Side-chain swaps in a nanobody designed against SAR1A

The target is the GTP-binding protein SAR1A from Pentapetalae: MKVDAVVYLVDSCDKERFAESKKELDALLSDEALTNVPFLILGNKIDISYAASEDKLRYSLGLTNFTTGKGKVNLADSNVRPLEVFMCSIVRKMGYGDGFKWLSQYIK

The starting nanobody, numbered sequentially along its chain, is: QVQLVESGGGLVQPGGSLRLSCAASGSIVLPILSGWYRQAPGKQRELVAHIFNGVITDYADSVKGRFTISRDNAKNTVYLQMNSLKPEDTAVYYCNEDFLTDDEDDPDGVEKGDSWGQGTQVTVSS

The two are predicted to dock like this:
């Protein structure tokens, strides 16, 4: 089956697991089958007061200079794989919708 | 319009098992989030379990290890397998689903459905 996108969910409250999450994500980014596949990273549980900020999560996952821009951005003429971080709360049904809307521009 | 129909409730003894089903009709897309909620008399409705993007599950602490949420995409149906039932699990159980459609241009960017089925009663009593 052909993979159209990667959606990677991270518990933003479980900071002890961030190093493991980075290793898992790096393995996915290095997979030749996923070279041109867009990546949506979702930082979940922002409803909890001590959840990591977006900036902390981006830093911890090695993504500070790796994301390709939120909003409607055309990357067709670049060799850059679409990749972005969106913060969300699944239990409050917030944030992931914007992430999937962003992702949809690259799946068509 | 999407309609959600819960089924599978009933009367069961403590330690027993039930499997709840929530069938969705009227939708040509699968939900991004499916959840089971319950409401006991005199209490607020609480989240029991949810499944995100068809694979990522989470549970209320009170049901972890006893309940399992799953989804059959072919039947557009979400299930709640409830094992080792306790009297405190007695409640009306509801499902709720969030769909992301081409109509994601609503103000929040996510289709908001506060549609709940009529619920299915689960009673755990000796």
């Amino acid at each position: 089956m052909k993979v159209d996108a990667v959606v990677y969910l991270v518990d933003s409250c479980d900071k002890e697991r961030f190093a493991e999450s980075k290793k898992e994500l790096d393995a996915l980014l290095s997979d030749e089958a996923l070279t041109n596949v867009p990546f949506l990273i979702l930082g979940n549980k922002i409803d909890i007061s001590y959840a990591a900020s977006e900036d902390k999560l981006r830093y911890s996952l090695g993504l500070t200079n790796f994301t390709t821009g939120k909003g409607k951005v055309n990357l067709a003429d670049s060799n850059v794989r679409p990749l972005e971080v969106f913060m969300c709360s699944i239990v409050r049904k917030m944030g992931y919708g914007d992430g999937f809307k962003w992702l949809s521009q690259y799946i068509k | 319009q999407v309609q959600l129909v819960e089924s599978g409730g009933g009367l069961v003894q403590p330690g027993g098992s039930l499997r709840l089903s929530c069938a969705a009709s009227g939708s040509i897309v699968l939900p991004i989030l499916s959840g089971w909620y319950r409401q006991a008399p005199g209490k607020q409705r609480e989240l029991v379990a949810h499944i995100f993007n068809g694979v990522i599950t989470d549970y209320a602490d009170s049901v972890k290890g006893r309940f399992t949420i799953s989804r059959d995409n072919a039947k557009n149906t979400v299930y709640l397998q409830m094992n080792s039932l306790k009297p405190e699990d007695t409640a009306v159980y509801y499902c709720n689903e969030d769909f992301l459609t081409d109509d994601e241009d609503d103000p929040d960017g996510v289709e908001k459905g506060d549609s709940w089925g009529q619920g299915t009663q689960v009673t755990v009593s000796s």

All structures and binding effects described here are computed, not measured.

What happens on swapping binder Asn53 to Leu, at a CDR2 position that only grazes target Val7?

Prediction: The candidate ranks about level with the starting design, which remains the incumbent. Leu53 rests against target Val7 and Phe100, the pose shifts, and binder Lys112 hydrogen bonds to the backbone of target Lys93. These added contacts bring no clear benefit.

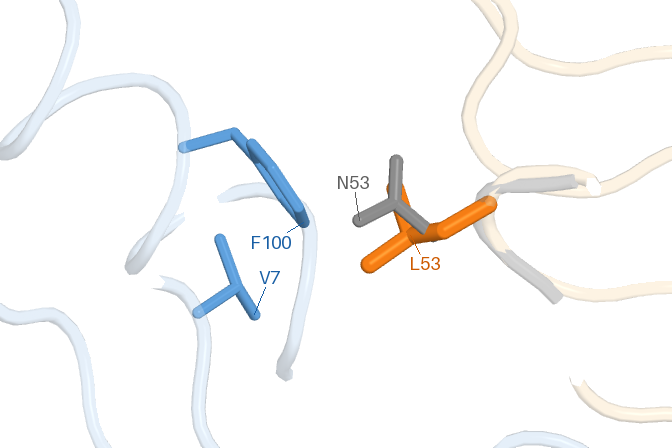
Binder Asn53 to Leu beside target Val7 and Phe100, with the old side chain gray, the new one orange and target residues blue. Only one of the repeated predictions is pictured each time, with dashes for its possible hydrogen bonds; some don't hold up in repeat predictions, and the text doesn't count them.

How does the binder fare with Leu33 to Phe, Phe52 to Tyr and Asp58 to Glu? In CDR1, Leu33 contacts target Ile90 and Lys93. In CDR2, Phe52 sits among target Leu9, Leu42, Ile90, Tyr96 and Phe100, while Asp58 brushes target Lys45.

Prediction: It ranks far lower than the incumbent, and no reliable pose emerges. Extra bulk or a buried hydroxyl may disrupt the fit to this hydrophobic patch, but the swaps cannot be judged separately.

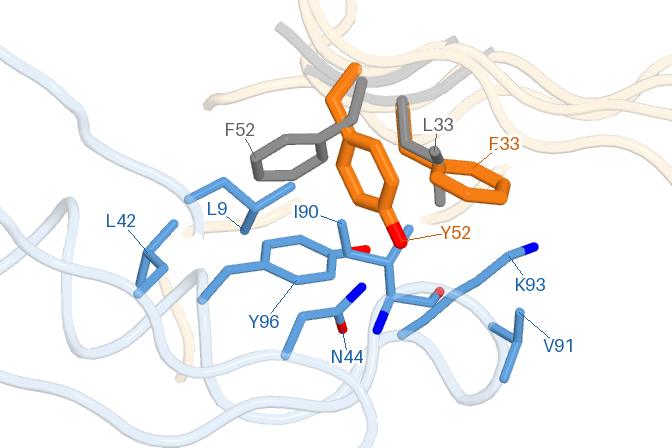
Binder Phe52 to Tyr and Leu33 to Phe, overlaid on the earlier pose near target Leu9, Leu42, Ile90, Lys93 and Tyr96.

What follows from binder His50 to Tyr with Val110 to Leu? His50 in CDR2 lies against target Ile90, and Val110 in CDR3 has no lasting target contact.

Prediction: The candidate is expected to be a stronger binder and becomes the incumbent. Tyr50 stays on target Ile90, and Leu110 just reaches target Lys101 and Ser104. The pose shifts, bringing the binder's framework Leu47 onto target Val91 and binder Asp98 into a salt bridge with target Lys93. The gain may come from this reseating, which either swap could cause.

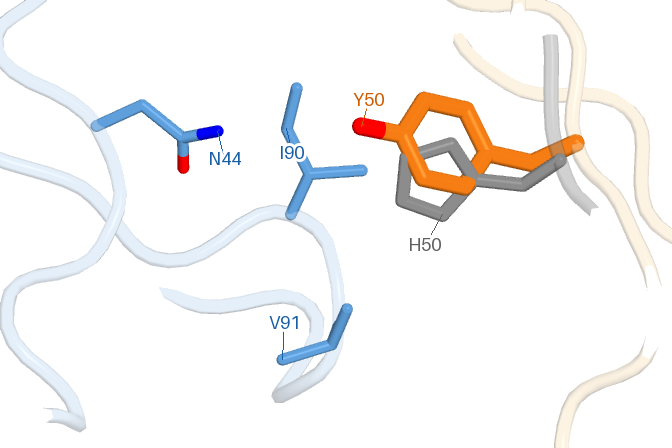
Binder His50 to Tyr with target Asn44, Ile90 and Val91.

What is the effect of binder Tyr50 to Phe and Phe52 to Leu? Tyr50 touches target Ile90, and Phe52 occupies the target's hydrophobic patch.

Prediction: The predicted effect is negative. Phe50 contacts target Leu9 and Ile90, but Leu52 keeps only target Leu9 and Phe100, giving up Leu42, Ile90 and Tyr96. Leucine probably underfills the space the ring occupied, although losing the hydroxyl of Tyr50 may also matter.

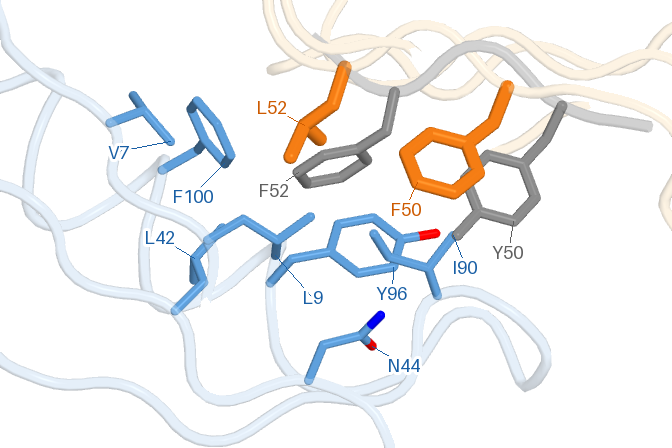
Binder Phe52 to Leu and Tyr50 to Phe among target Leu9, Leu42, Ile90, Tyr96 and Phe100.

What comes of binder Asp102 to Glu, which lengthens a CDR3 side chain with no persistent target contact?

Prediction: This candidate ranks higher and takes over as the incumbent. Glu102 also has no persistent partner, and binder Leu47 leaves target Val91, so the contacts do not explain the gain.

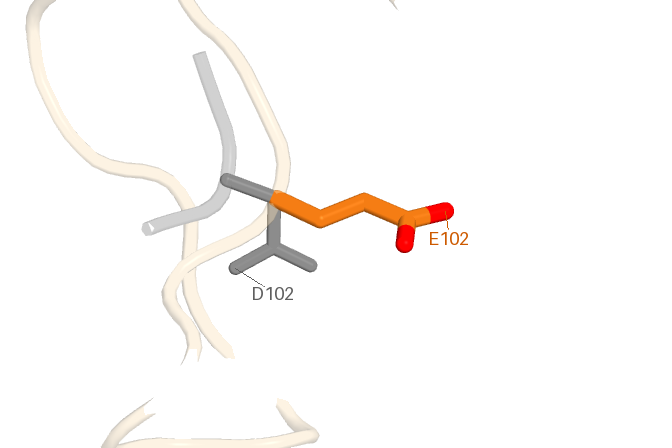
Binder Asp102 to Glu, with no target residue near enough to draw.

How do binder Val29 to Phe, Gly109 to Tyr and Lys112 to Leu work together? Val29 in CDR1 and Gly109 in CDR3 lack stable target contacts, while Lys112 in CDR3 touches target Gly97 and forms a salt bridge with target Asp98.

Prediction: The candidate is predicted to bind better, and all three swaps enter the incumbent. Phe29 meets target Ile107 and Lys108, Tyr109 lies against target Lys101 and hydrogen bonds to it, and Leu112 contacts target Gly97 and Lys101. Binder Glu102 now rests on target Lys108 and forms a salt bridge with it. Binder Asn53 and Leu100 leave target Phe100, with Leu100 moving to target Ser104. Broader coverage, including the lysines' nonpolar stems, plausibly outweighs the lost charge pair, though no single swap can be credited.

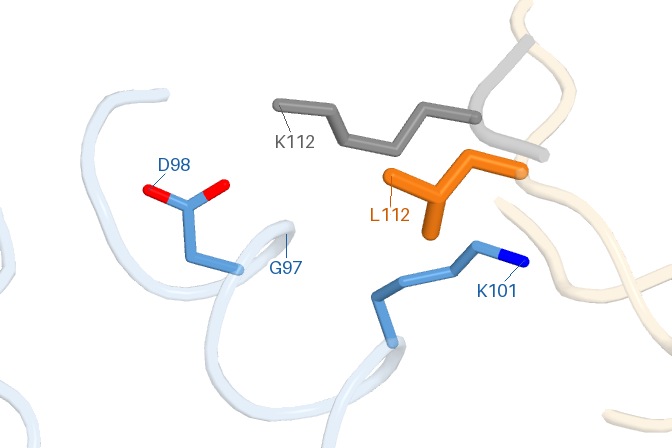
Binder Lys112 to Leu beside target Gly97, Asp98 and Lys101.

What about binder Glu102 to Ser, Asp108 to Met and Leu112 to Ile, all in CDR3? Glu102 pairs with target Lys108, Asp108 skims that lysine, and Leu112 spans target Gly97 and Lys101.

Prediction: This is a poorer predicted binder. Ser102 holds no target contact and Ile112 retains only target Gly97, while Met108 makes a backbone hydrogen bond to target Lys101. Losing the salt bridge and some packing probably costs more than that bond returns.

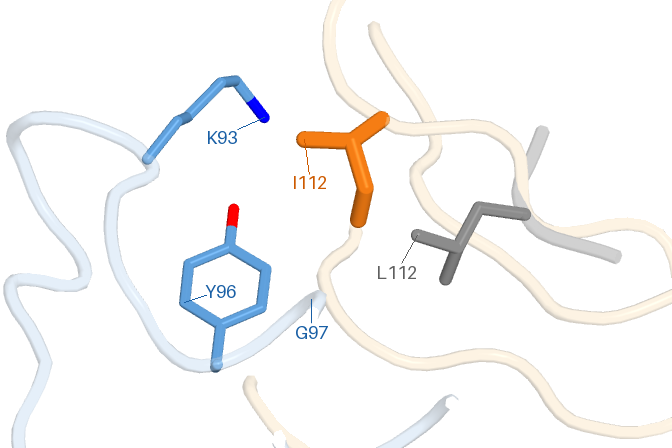
Binder Leu112 to Ile near target Lys93, Tyr96 and Gly97, with the old binder overlaid on the new pose.

How does binder Leu100 to Gln turn out, given that this CDR3 leucine leans on target Ser104?

Prediction: It ranks lower. Gln100 instead contacts target Phe100 and hydrogen bonds to its backbone. An amide sheds bound water on entering an interface, and the new bond may not repay that cost.

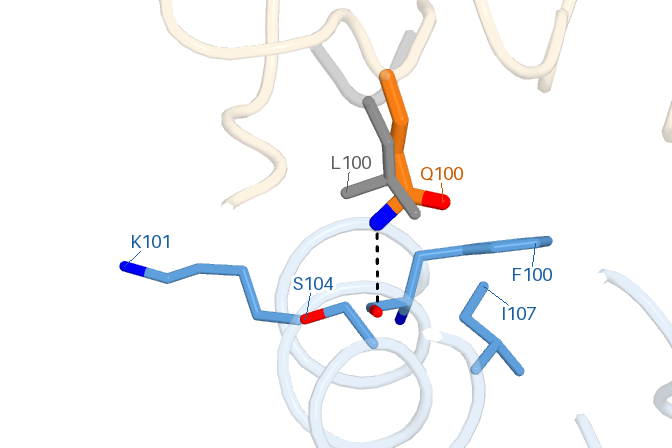
Binder Leu100 to Gln with target Phe100, Lys101, Ser104 and Ile107.

What does binder Asp108 to Leu do, where the aspartate makes only glancing contact with target Lys108?

Prediction: Predicted binding is essentially unchanged, so the incumbent stays. Leu108 is equally peripheral, which may explain the tolerance. Binder Leu100 gains contact with target Phe100, while binder Pro107 loses its backbone hydrogen bond to target Lys108 and binder Asp114 its salt bridge to target Lys93.

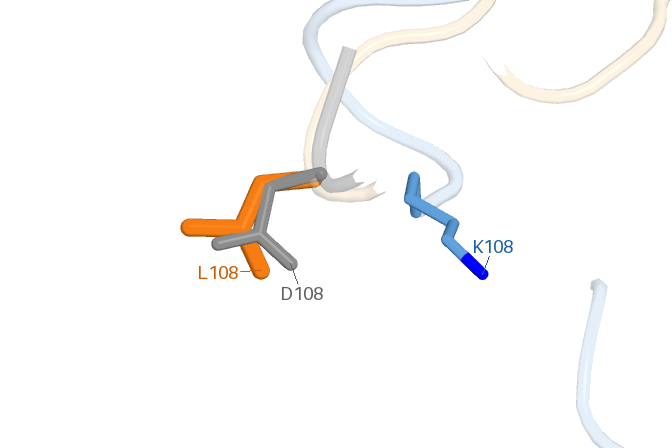
Binder Asp108 to Leu beside target Lys108.

What results from binder Asn53 to Trp, now that the asparagine sits against target Val7?

Prediction: The candidate is expected to be a weaker binder. Trp53 touches target Val7 and Phe100, and binder Leu100 moves from target Ser104 to Phe100. Leucine at position 53 made the same contacts without penalty in the starting design, so the larger ring may be disturbing its neighbors.

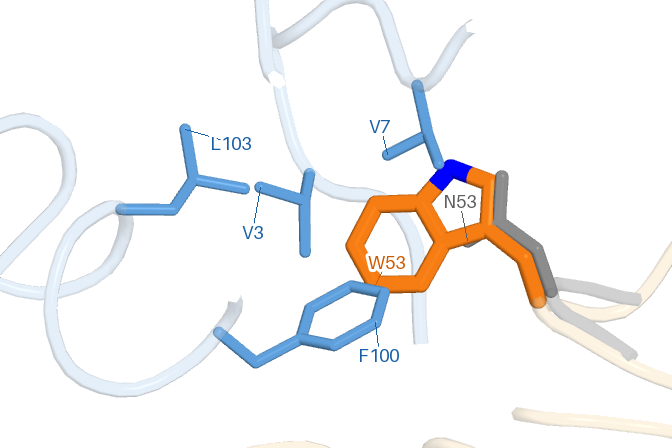
Binder Asn53 to Trp among target Val3, Val7, Phe100 and Leu103.

Where does a candidate with binder Phe29 to Leu, Phe52 to Trp and Asp108 to Gly rank? Phe29 contacts target Ile107 and Lys108, Phe52 fills the hydrophobic patch, and Asp108 grazes target Lys108.

Prediction: It ranks far lower. Trp52 keeps the same partners, but Leu29 turns to target Met1 and Gly108 only brushes target Ile107. Binder Asn53, Leu100 and Glu102 lose their packing against target Val7, Ser104 and Lys108, respectively. A bulkier central ring, a smaller side chain at 29 or a more flexible loop could each loosen the surrounding interface.

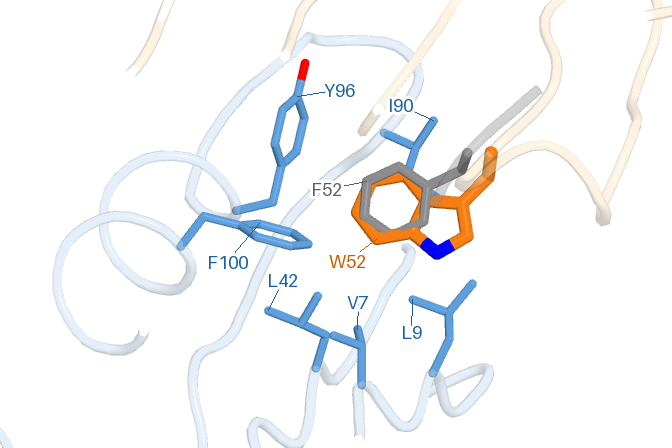
Binder Phe52 to Trp among target Val7, Leu9, Leu42, Ile90, Tyr96 and Phe100.

What if the binder takes Ile32 to Arg, Asn96 to Lys and Asp98 to Asn? Ile32 in CDR1 lies on target Tyr96 and Phe100. In CDR3, Asn96 hydrogen bonds to target Lys93, while Asp98 forms a salt bridge with that lysine and both touches and hydrogen bonds to target Tyr96.

Prediction: The predicted effect is strongly negative, and the complex cannot be modelled with confidence. Likely causes are a charge placed against hydrophobic rings and repulsion replacing attraction at target Lys93.

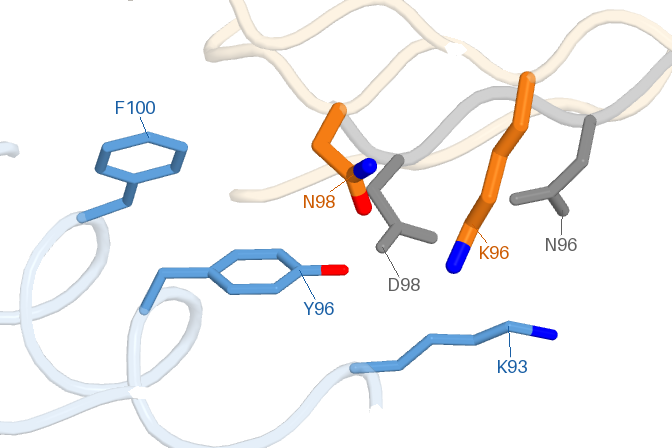
Binder Asp98 to Asn and Asn96 to Lys with target Lys93, Tyr96 and Phe100.

How does the binder respond to Tyr50 to Phe, Asp108 to Gly and Leu110 to Phe? Tyr50 contacts target Ile90, and Asp108 skims target Lys108. Leu110 now lies across target Ser104 and Lys108, with a backbone hydrogen bond to target Lys101.

Prediction: It is predicted to bind worse. Phe50 keeps target Ile90, but Phe110 retains only target Ser104. Gly108 adds a backbone hydrogen bond to target Lys108, and binder Glu111 a salt bridge to target Lys101. However, binder Phe29 and Glu102 stop packing against target Lys108, and binder Leu100 leaves target Ser104. The new polar contacts apparently cannot replace that packing.

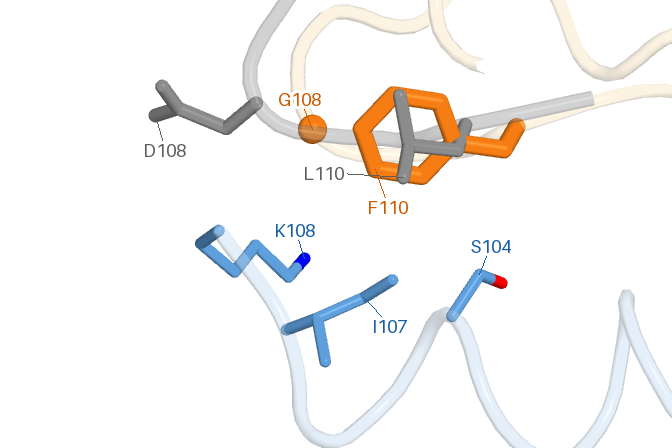
Binder Leu110 to Phe and Asp108 to Gly near target Ser104, Ile107 and Lys108.

What do binder Phe29 to Tyr, Leu110 to Phe and Asp114 to Gln produce? Phe29 touches target Ile107, Leu110 touches target Lys101 and Ser104, and both reach target Lys108. Asp114 in CDR3 forms a salt bridge with target Lys93.

Prediction: The result is a poorer predicted binder. Tyr29 keeps only target Ile107, Phe110 keeps only target Ser104, and Gln114 scarcely reaches target Lys93. Binder Glu102 also loses its packing against target Lys108. Both candidates with Phe110 lose packing around this lysine, suggesting that the ring fits poorly, though neither tests it alone.

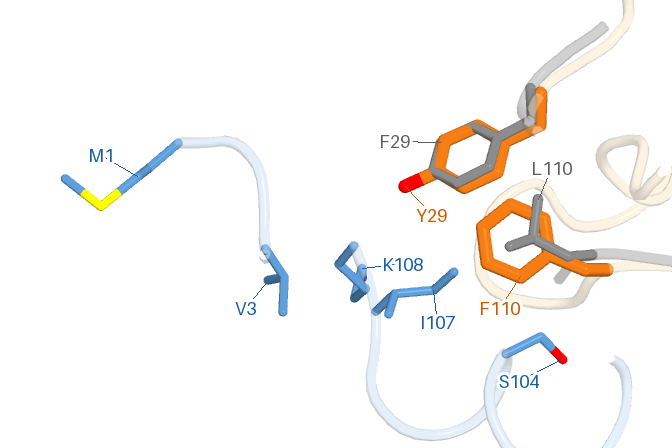
Binder Leu110 to Phe and Phe29 to Tyr with target Met1, Val3, Ser104, Ile107 and Lys108.

What is expected from binder Tyr50 to Leu, Asp98 to Leu and Asp114 to Lys? Tyr50 rests on target Ile90, both aspartates pair with target Lys93, and Asp98 also hydrogen bonds to target Tyr96.

Prediction: A much weaker binder is expected, with no trustworthy pose to inspect. Removing both acidic partners of target Lys93 and adding a positive charge nearby is a plausible cause, and the lost ring at binder position 50 may contribute.

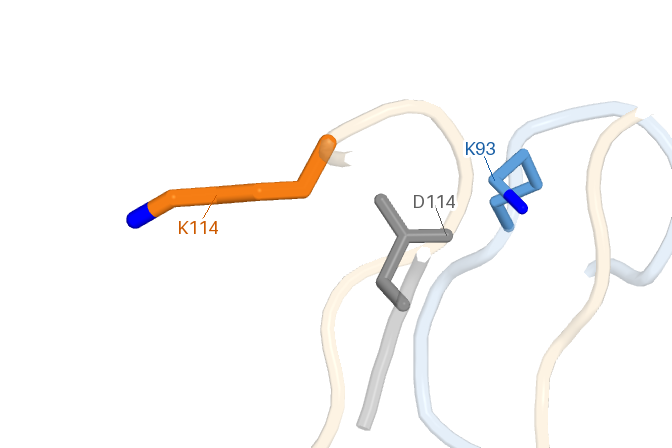
Binder Asp114 to Lys, overlaid on the earlier pose beside target Lys93.

How do binder Leu100 to Ile and Pro107 to Ala compare with the incumbent? In CDR3, Leu100 contacts target Ser104, and Pro107 makes a backbone hydrogen bond to target Lys108.

Prediction: The candidate ranks lower. Ala107 preserves the hydrogen bond, but Ile100 sits on target Phe100 and Lys101 instead of Ser104. Packing is also lost between binder Phe52 and target Leu9, and between binder Glu102 and target Lys108. Branching nearer the backbone, or the loss of proline's rigidity, may reshape the loop.

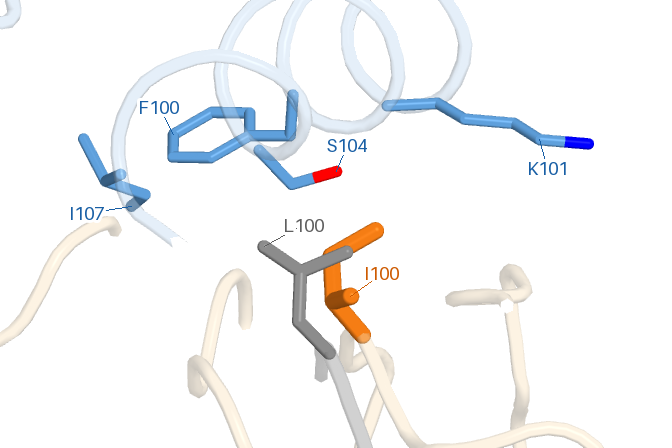
Binder Leu100 to Ile with target Phe100, Lys101, Ser104 and Ile107.

The best design overall carries Val29 to Phe, His50 to Tyr, Asp102 to Glu, Gly109 to Tyr, Val110 to Leu and Lys112 to Leu. It ranks far higher than the start and has a confidently predicted interface. Its sequence is: QVQLVESGGGLVQPGGSLRLSCAASGSIFLPILSGWYRQAPGKQRELVAYIFNGVITDYADSVKGRFTISRDNAKNTVYLQMNSLKPEDTAVYYCNEDFLTEDEDDPDYLELGDSWGQGTQVTVSS

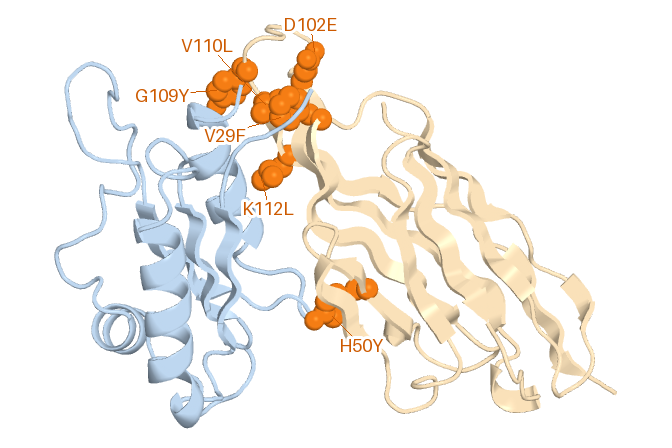
The whole final complex, with the target pale blue, the binder pale orange and side chains that differ from the start as orange spheres.

The predictions favor a binder that places Phe52 among target Leu9, Leu42, Ile90, Tyr96 and Phe100, supported by binder Ile32, Leu33 and Tyr50. Around target Lys93 they favor acidic and polar partners, namely binder Asp98, Asn96 and Asp114, although the Asp114 salt bridge can lapse without clear cost. Along target Gly97 to Lys108, they favor nonpolar and aromatic packing from binder Phe29, Leu100, Tyr109, Leu110 and Leu112, with Glu102 offering target Lys108 an opposite charge.

Single swaps argue against glutamine at binder position 100 and tryptophan at 53. Combined swaps suggest, less directly, that a binder should avoid resizing Phe52, placing phenylalanine at 110, bringing positive charge near target Lys93, or giving up packing against target Ser104 and Lys108.